Side-chain substitutions in a minibinder against a DUF4142 protein

An arginine on the last helix of the target, with aspartates and a methionine nearby, marks the site considered here. The target is a DUF4142 domain-containing protein from the Rhizobium/Agrobacterium group, and a 78-residue minibinder meets it mainly through the binder's second and third helices. All structures are computed models, and every binding outcome is predicted from them, not measured.

Target sequence: MRLIFNLCLLLLTSVPSLAADDAARSKATDFVARAAMSNMFEVEAAKIETAKGKAEDARQFAGDMLKDHGRAGSTLADAAREDGIALPTALDDQYNKKLEALRQSDQANLDQAYLSTQLTAHQEAVALFADYSQNGPDGAVKRASQKILPDLRMHLTRIQGLTSK

Starting binder sequence: EDVDPREFGFEKLDASPRAKELYEQFLKDYGEAKTNAQKGNVAYRFMRAYKGETTDPKAKAALTRLADALQAFFAAQQ

Predicted structure:
Amino acid sequence: MRLIFNLCLLLLTSVPSLAADDAARSKATDFVARAAMSNMFEVEAAKIETAKGKAEDARQFAGDMLKDHGRAGSTLADAAREDGIALPTALDDQYNKKLEALRQSDQANLDQAYLSTQLTAHQEAVALFADYSQNGPDGAVKRASQKILPDLRMHLTRIQGLTSK
Amino acid sequence: EDVDPREFGFEKLDASPRAKELYEQFLKDYGEAKTNAQKGNVAYRFMRAYKGETTDPKAKAALTRLADALQAFFAAQQ
């Protein structure tokens, strides 16, 4: 009887539940997938604008996006590797449809389509990174999100200026 | 109403000489900007350069407040 009570007491001091660890890893995996695809989209959209766009301010913005999202991609990849989280290897169908729409835009419409797409994409990216920077599980991915978020806020500020009157 | 860059606490920071130069240039360039595109570009250039000159949490908070105010101002113009 005493040995049974001691064994039950030891079991009650067990480590945190596997369900909590699974939830944290699931949140980190979901963020990495979303963030990496958003970043890949930004790089590919910027390539389309730099290749075919005409408006100087849109082309300059796209050039800055190539540089900044290239660097952000490396930062995110290093953090995902450190935390043992796989990166997506391709864009999903939704992002591919957005890129195809940009590729099919004629030159008269491409700059405006690019800037409009960039406004929406950066609003979504800031929301995603701001939430994860505050509420995400601790780790290298969270620290990377905190490092990248200021750059995304700066991009959003600039694109809002470009798309307002 | 337009953003006043002096309201975000940059002048109270213990900033490096380089960071102070960036801020003073920003005040001038923002005051001279005529369009929201120009204001956004001037602010972007400042925030990016200033972020590189400091690790001070108070400076990062000031940059965040400035960015949020500009975003709100530009959104009201759309």

That arginine is the target's R158. Each mutant carries a substitution in the binder and is compared with the baseline, the best design up to that point, which at first is the starting binder.

1. Q: Does F74Q impair predicted binding to the target? A: No; binding is left about intact, and the baseline stays. In helix 3, F74 rests against target T157, Q160 and G161. Glutamine keeps the first two contacts. Binder Q71 loses its hold on target T157, while binder Q78 gains a hydrogen bond to the backbone of target Q160, so losses and gains may offset each other.

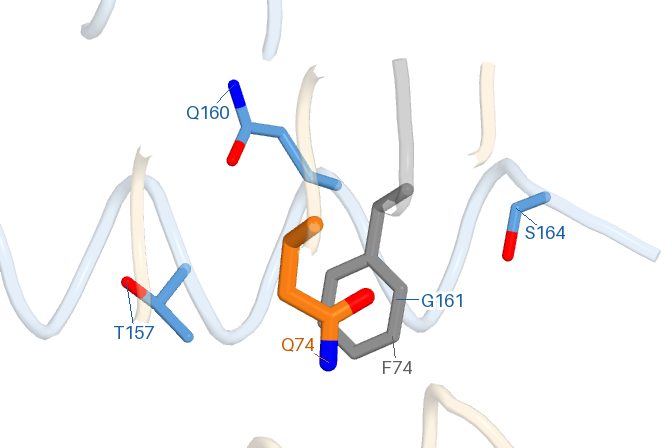
F74Q beside target T157, Q160, G161 and S164, with the old side chain gray, the new one orange and target residues blue. These views use one predicted model apiece and draw its polar contacts as dashes; some don't hold up in repeat predictions, and the text doesn't count them.

2. Q: Is the N36S mutant predicted to bind better than, worse than or the same as the baseline? A: About the same, so it is not kept. In helix 2, N36 lies against target G161 and hydrogen-bonds to S164. The shorter serine only grazes this region, which suggests that the asparagine's contacts are dispensable.

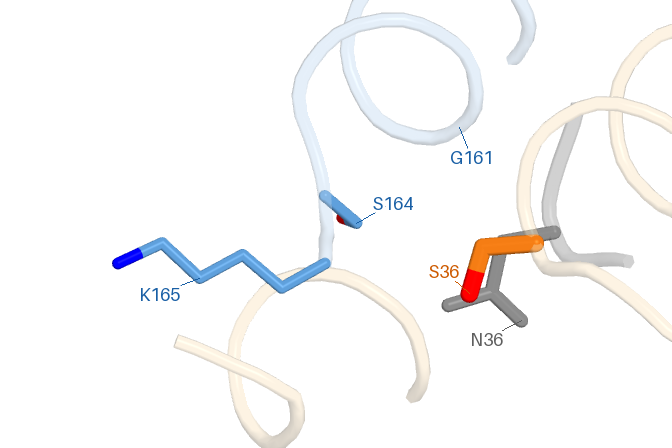
N36S with target G161, S164 and K165.

3. Q: Is modelled binding preserved, improved or reduced following N36I? A: Preserved, and the baseline is unchanged. Isoleucine touches target S164, but its side chain cannot hydrogen-bond, and neighbouring binder A37 loses its contacts with target G161 and L162. New packing of binder N41 on target R158, and binder R48 on target M154, may compensate.

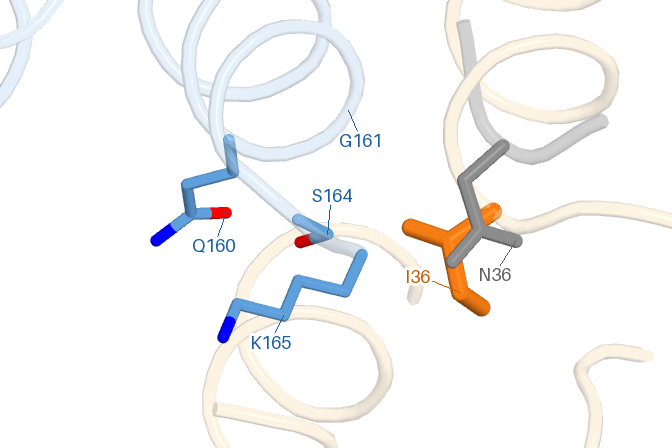
N36I with target Q160, G161, S164 and K165.

4. Q: Is F74I expected to impair binding? A: No; binding stays about level, and F74 remains. Isoleucine reaches target Q160 and G161 but not T157. That threonine also loses its contacts with binder Q71, while gaining a hydrogen bond with the backbone of binder A67. On this baseline, an aromatic ring at position 74 appears unnecessary.

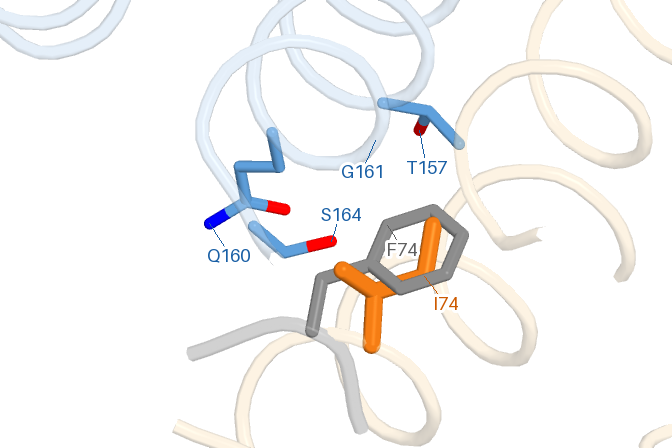
F74I with target T157, Q160, G161 and S164.

5. Q: Is K51M better, worse or the same for predicted binding? A: Better, and it enters the baseline. In helix 2, K51 lies against target P150 and M154 and forms a salt bridge with D151. Methionine gives up the salt bridge and keeps both nonpolar contacts. An uncharged, flexible chain probably suits this proline and methionine patch better than lysine, whose charge is costly to shield from water.

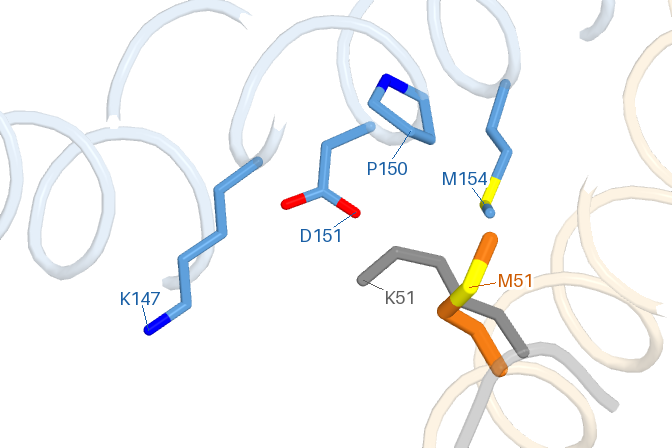
K51M with target K147, P150, D151 and M154.

6. Q: Following G40A, is computed binding preserved, improved or reduced? A: Improved, so the baseline now carries G40A+K51M. The glycine in helix 2 scarcely reaches target R158, whereas alanine sits against both R158 and G161. The added methyl group may fill a small gap, and alanine also favors a helix more than glycine does. Binder N36 and A37 lose contact with target G161, but new polar links appear, including binder N41 to target D57 and binder D68 to target R153.

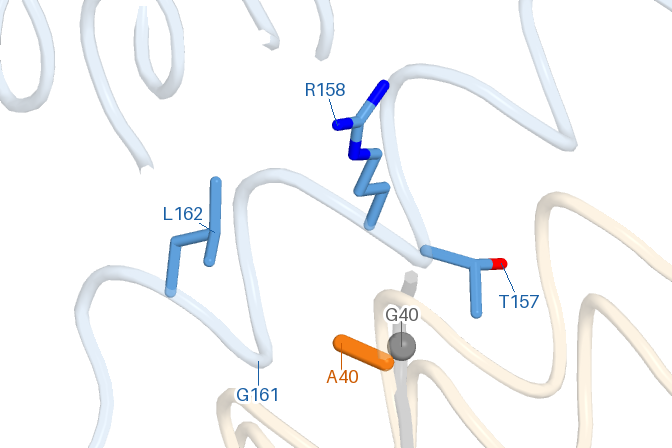
G40A with target T157, R158, G161 and L162.

7. Q: Does Q77L impair binding in the model? A: Yes, severely, and it is dropped. At this position in helix 3, glutamine and leucine alike only brush target S164 and K165, so the local contacts do not explain the result. Farther away, binder T64 parts from target R153, and binder Q71 loses its packing on target T157 and its hydrogen bond to Q160, though new hydrogen bonds form elsewhere.

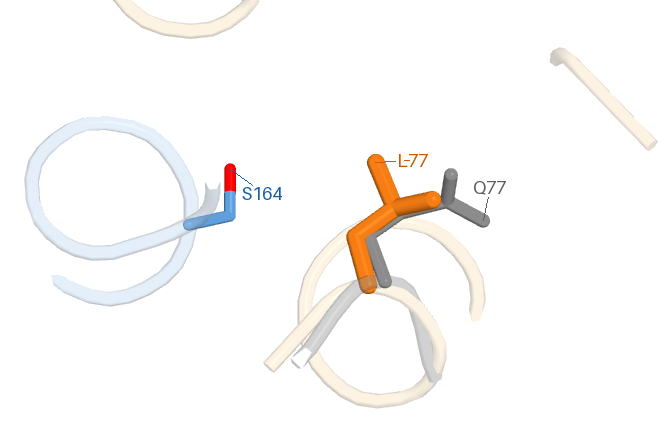
Q77L with target S164.

8. Q: Is the Q78L mutant expected to bind better, worse or the same? A: Far worse, so Q78 stays. This last residue of the binder hydrogen-bonds to the backbone of target T163. Leucine cannot make that side-chain bond and leans on target S164 instead. Helix 3 also loses contacts, including the salt bridge from binder D68 to target R153, so the glutamine may help hold the helix in place.

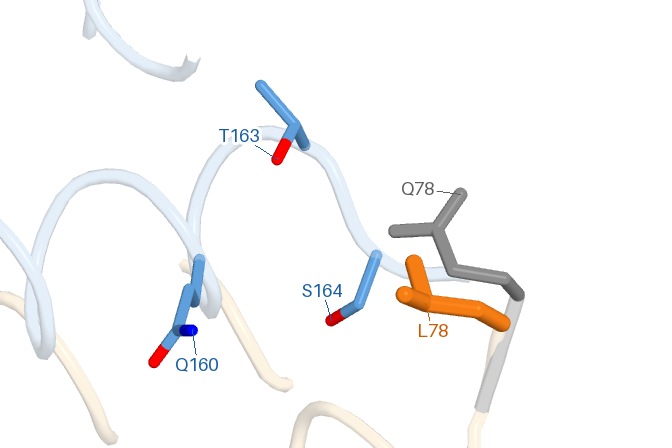
Q78L with target Q160, T163 and S164.

9. Q: Is predicted binding preserved, improved or reduced when N36S is made on the G40A+K51M baseline? A: Preserved, and N36 is retained. Serine trades the hydrogen bond to target S164 for one to the backbone of K165, and it touches G161. Binder A37 regains target G161 and L162, while binder M51 loses target M154. The two arrangements seem to serve about equally well.

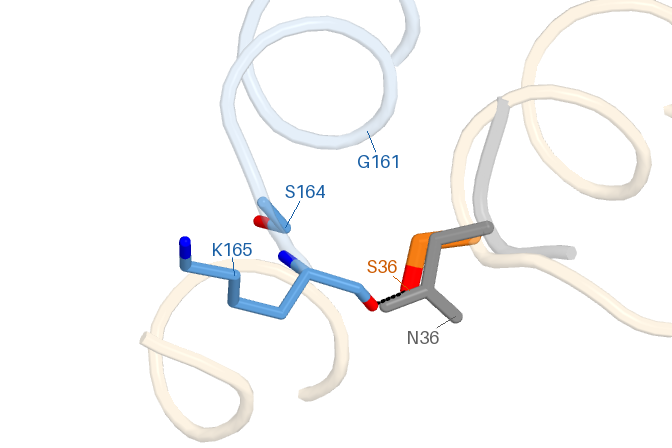
N36S with target G161, S164 and K165.

10. Q: Does F74L impair computed binding? A: Yes, greatly, and the baseline stands. Phenylalanine covers target T157, Q160 and G161, but the leucine mutant cannot be placed reliably on the target, so its contacts are uncertain. Since glutamine and isoleucine are tolerated here in the starting binder, loss of the ring alone is an inadequate explanation. Leucine's shape or the changed baseline could matter.

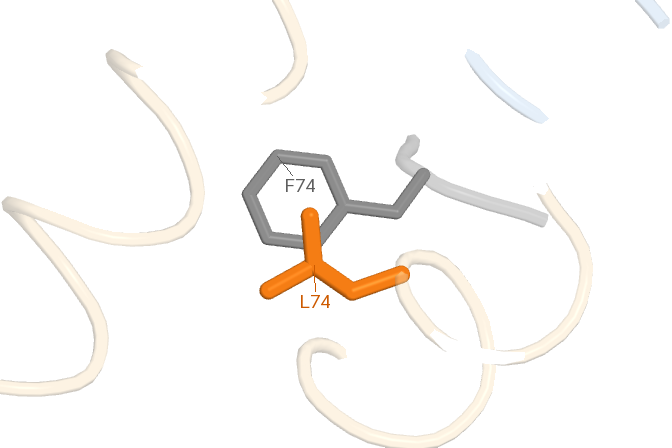
F74L, with the old binder laid onto the new pose and no target residue close enough to be drawn.

11. Q: Is Y50W better than, worse than or the same as the baseline for modelled binding? A: Far worse, and it is set aside. Neither tyrosine nor tryptophan at this helix 2 position keeps a consistent contact with the target. Elsewhere, contacts shift, with binder Q71 switching its hydrogen bond from target Q160 to T157 and binder A75 leaving Q160. The larger ring might disturb the binder's own packing, but the contacts do not establish a cause.

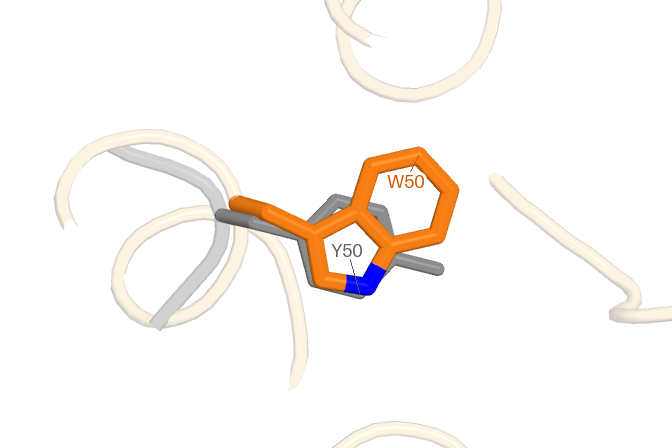
Y50W, with no target residue near enough to be drawn.

12. Q: Is binding predicted to be preserved, improved or reduced following Y44R? A: Sharply reduced, so Y44 stays. From helix 2, tyrosine hydrogen-bonds to target D68 and lies against M154 and R158. Arginine gains a salt bridge with target D64, but it loses target D68 and M154 and brings a positive charge close to R158. Repulsion and lost nonpolar contact probably outweigh the new pairing.

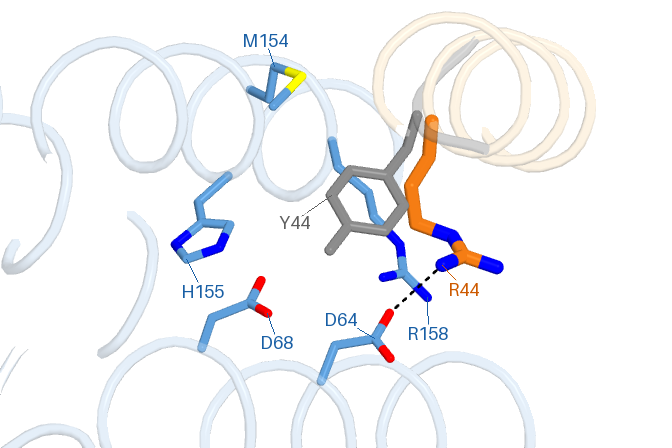
Y44R with target D64, D68, M154, H155 and R158.

13. Q: Is N41D predicted to impair binding? A: Yes, and it is not carried forward. In helix 2, N41 hydrogen-bonds to both D57 and R158 of the target. Aspartate forms a salt bridge with R158 but loses the link to D57. A neutral amide, which can both donate and accept hydrogen bonds, seems better suited to these oppositely charged partners.

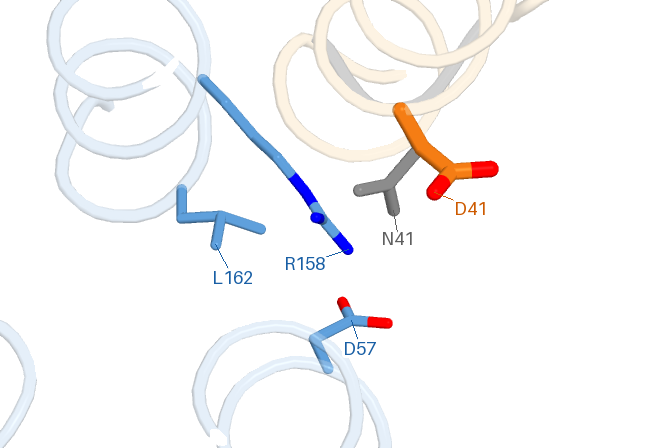
N41D with target D57, R158 and L162.

14. Q: Does the Q71D mutant bind better, worse or the same in the model? A: Far worse, leaving the baseline as it is. In helix 3, Q71 contacts target L156, T157 and Q160 and hydrogen-bonds to Q160. Aspartate bonds to T157 instead and no longer reaches L156, while binder T64 and A75 also lose packing. Placing a charge against this uncharged patch may be costly.

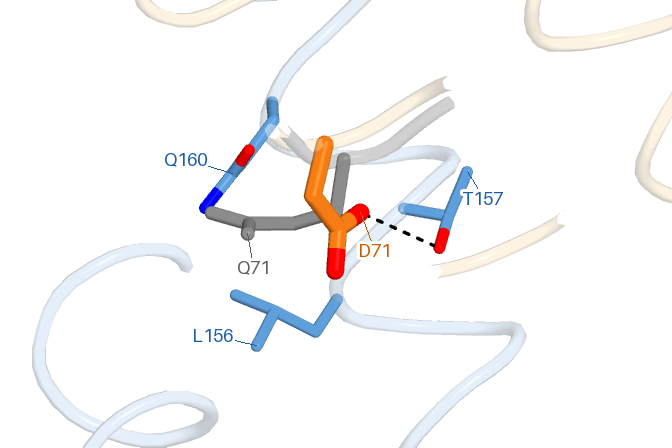
Q71D with target L156, T157 and Q160.

15. Q: Is expected binding preserved, improved or reduced after M51I? A: Reduced, so M51 remains. On this baseline methionine touches target M154, and isoleucine touches both P150 and M154, so local contact does not account for the decline. The stiffer, branched side chain may shift how the binder sits, since binder D68 loses its salt bridge with target R153 and binder A75 leaves target Q160.

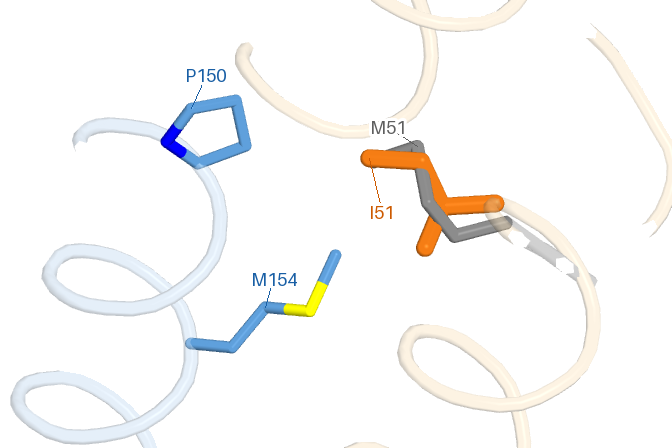
M51I with target P150 and M154.

16. Q: Does Y44W impair modelled binding? A: No; binding is essentially intact, and the baseline keeps Y44. Tryptophan lacks tyrosine's hydrogen bond to target D68, but it still lies against target M154 and R158 and also reaches D64. Set beside Y44R, this suggests that an uncharged aromatic surface matters more here than that hydrogen bond.

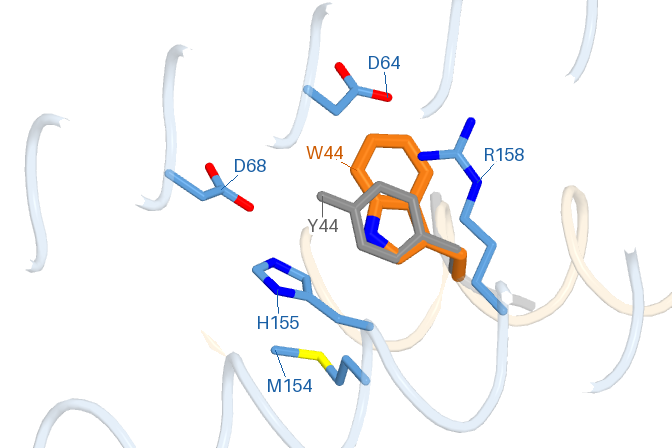
Y44W with target D64, D68, M154, H155 and R158.

17. Q: Is Q71T better, worse or the same for computed binding? A: Better, and it joins the baseline. Threonine keeps glutamine's packing against target L156 and Q160 and moves the hydrogen bond from Q160 to T157. Binder Y44 also gains contact with target H155. Aspartate bonds to T157 too, so threonine's advantage probably lies in doing so while staying neutral and retaining L156.

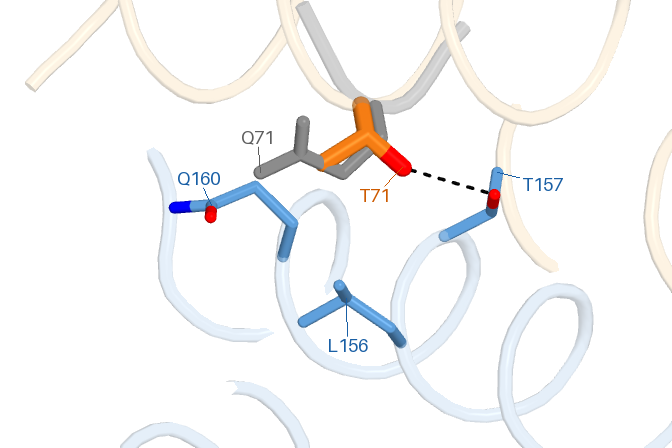
Q71T with target L156, T157 and Q160.

18. Q: Is predicted binding preserved, improved or reduced following D56N? A: Preserved, and the baseline is unchanged. This position lies in a binder loop, where neither aspartate nor asparagine makes lasting contact with the target. Its negative charge appears to matter little.

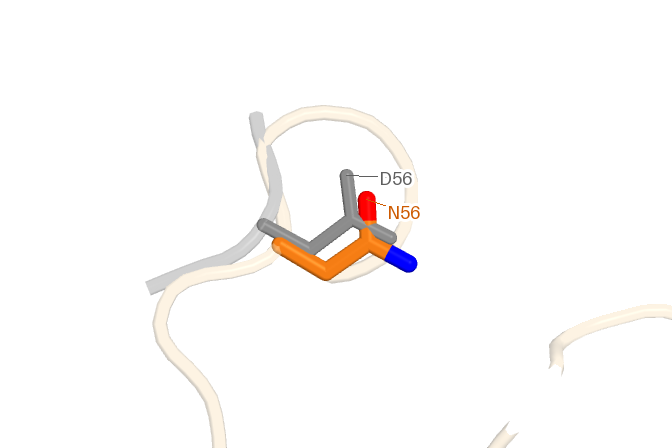
D56N, with no target residue close enough to be drawn.

The best design overall is G40A+K51M+Q71T. It is predicted to bind far better than the starting binder, and its interface is modelled with confidence.

Final binder sequence: EDVDPREFGFEKLDASPRAKELYEQFLKDYGEAKTNAQKANVAYRFMRAYMGETTDPKAKAALTRLADALTAFFAAQQ

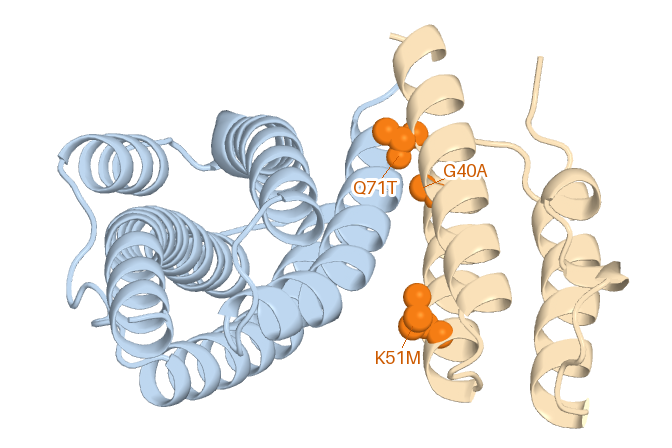
The whole final complex, with the target pale blue, the binder pale orange and the side chains of G40A+K51M+Q71T as orange spheres.

On binder helix 2, the predictions favor uncharged side chains around target R158: alanine at 40 to fit against R158 and G161, asparagine at 41 to link R158 with D57, and tyrosine or tryptophan at 44 to cover R158 and M154. At binder position 51, facing target P150 and M154, they prefer methionine to lysine or isoleucine. Binder M47 adds packing and binder R48 pairs with target D68, though neither is varied here.

On helix 3 and beyond, they favor a small, neutral threonine at 71 against target L156, T157 and Q160, and glutamine at 78 to reach the backbone of target T163. Phenylalanine is the safest choice at 74, with glutamine and isoleucine tested, and tolerated, only in the starting binder. The salt bridge from binder D68 to target R153 supports this side in the model but is not tested directly. Elsewhere, binder positions 36 and 56 accept the substitutions tried.

The predictions argue against arginine at 44, aspartate at 41 or 71, leucine at 74, 77 or 78, and tryptophan at 50. At this site they do not reward a new salt bridge that displaces a well-matched neutral side chain, and they warn that a position with little target contact is not necessarily free to change.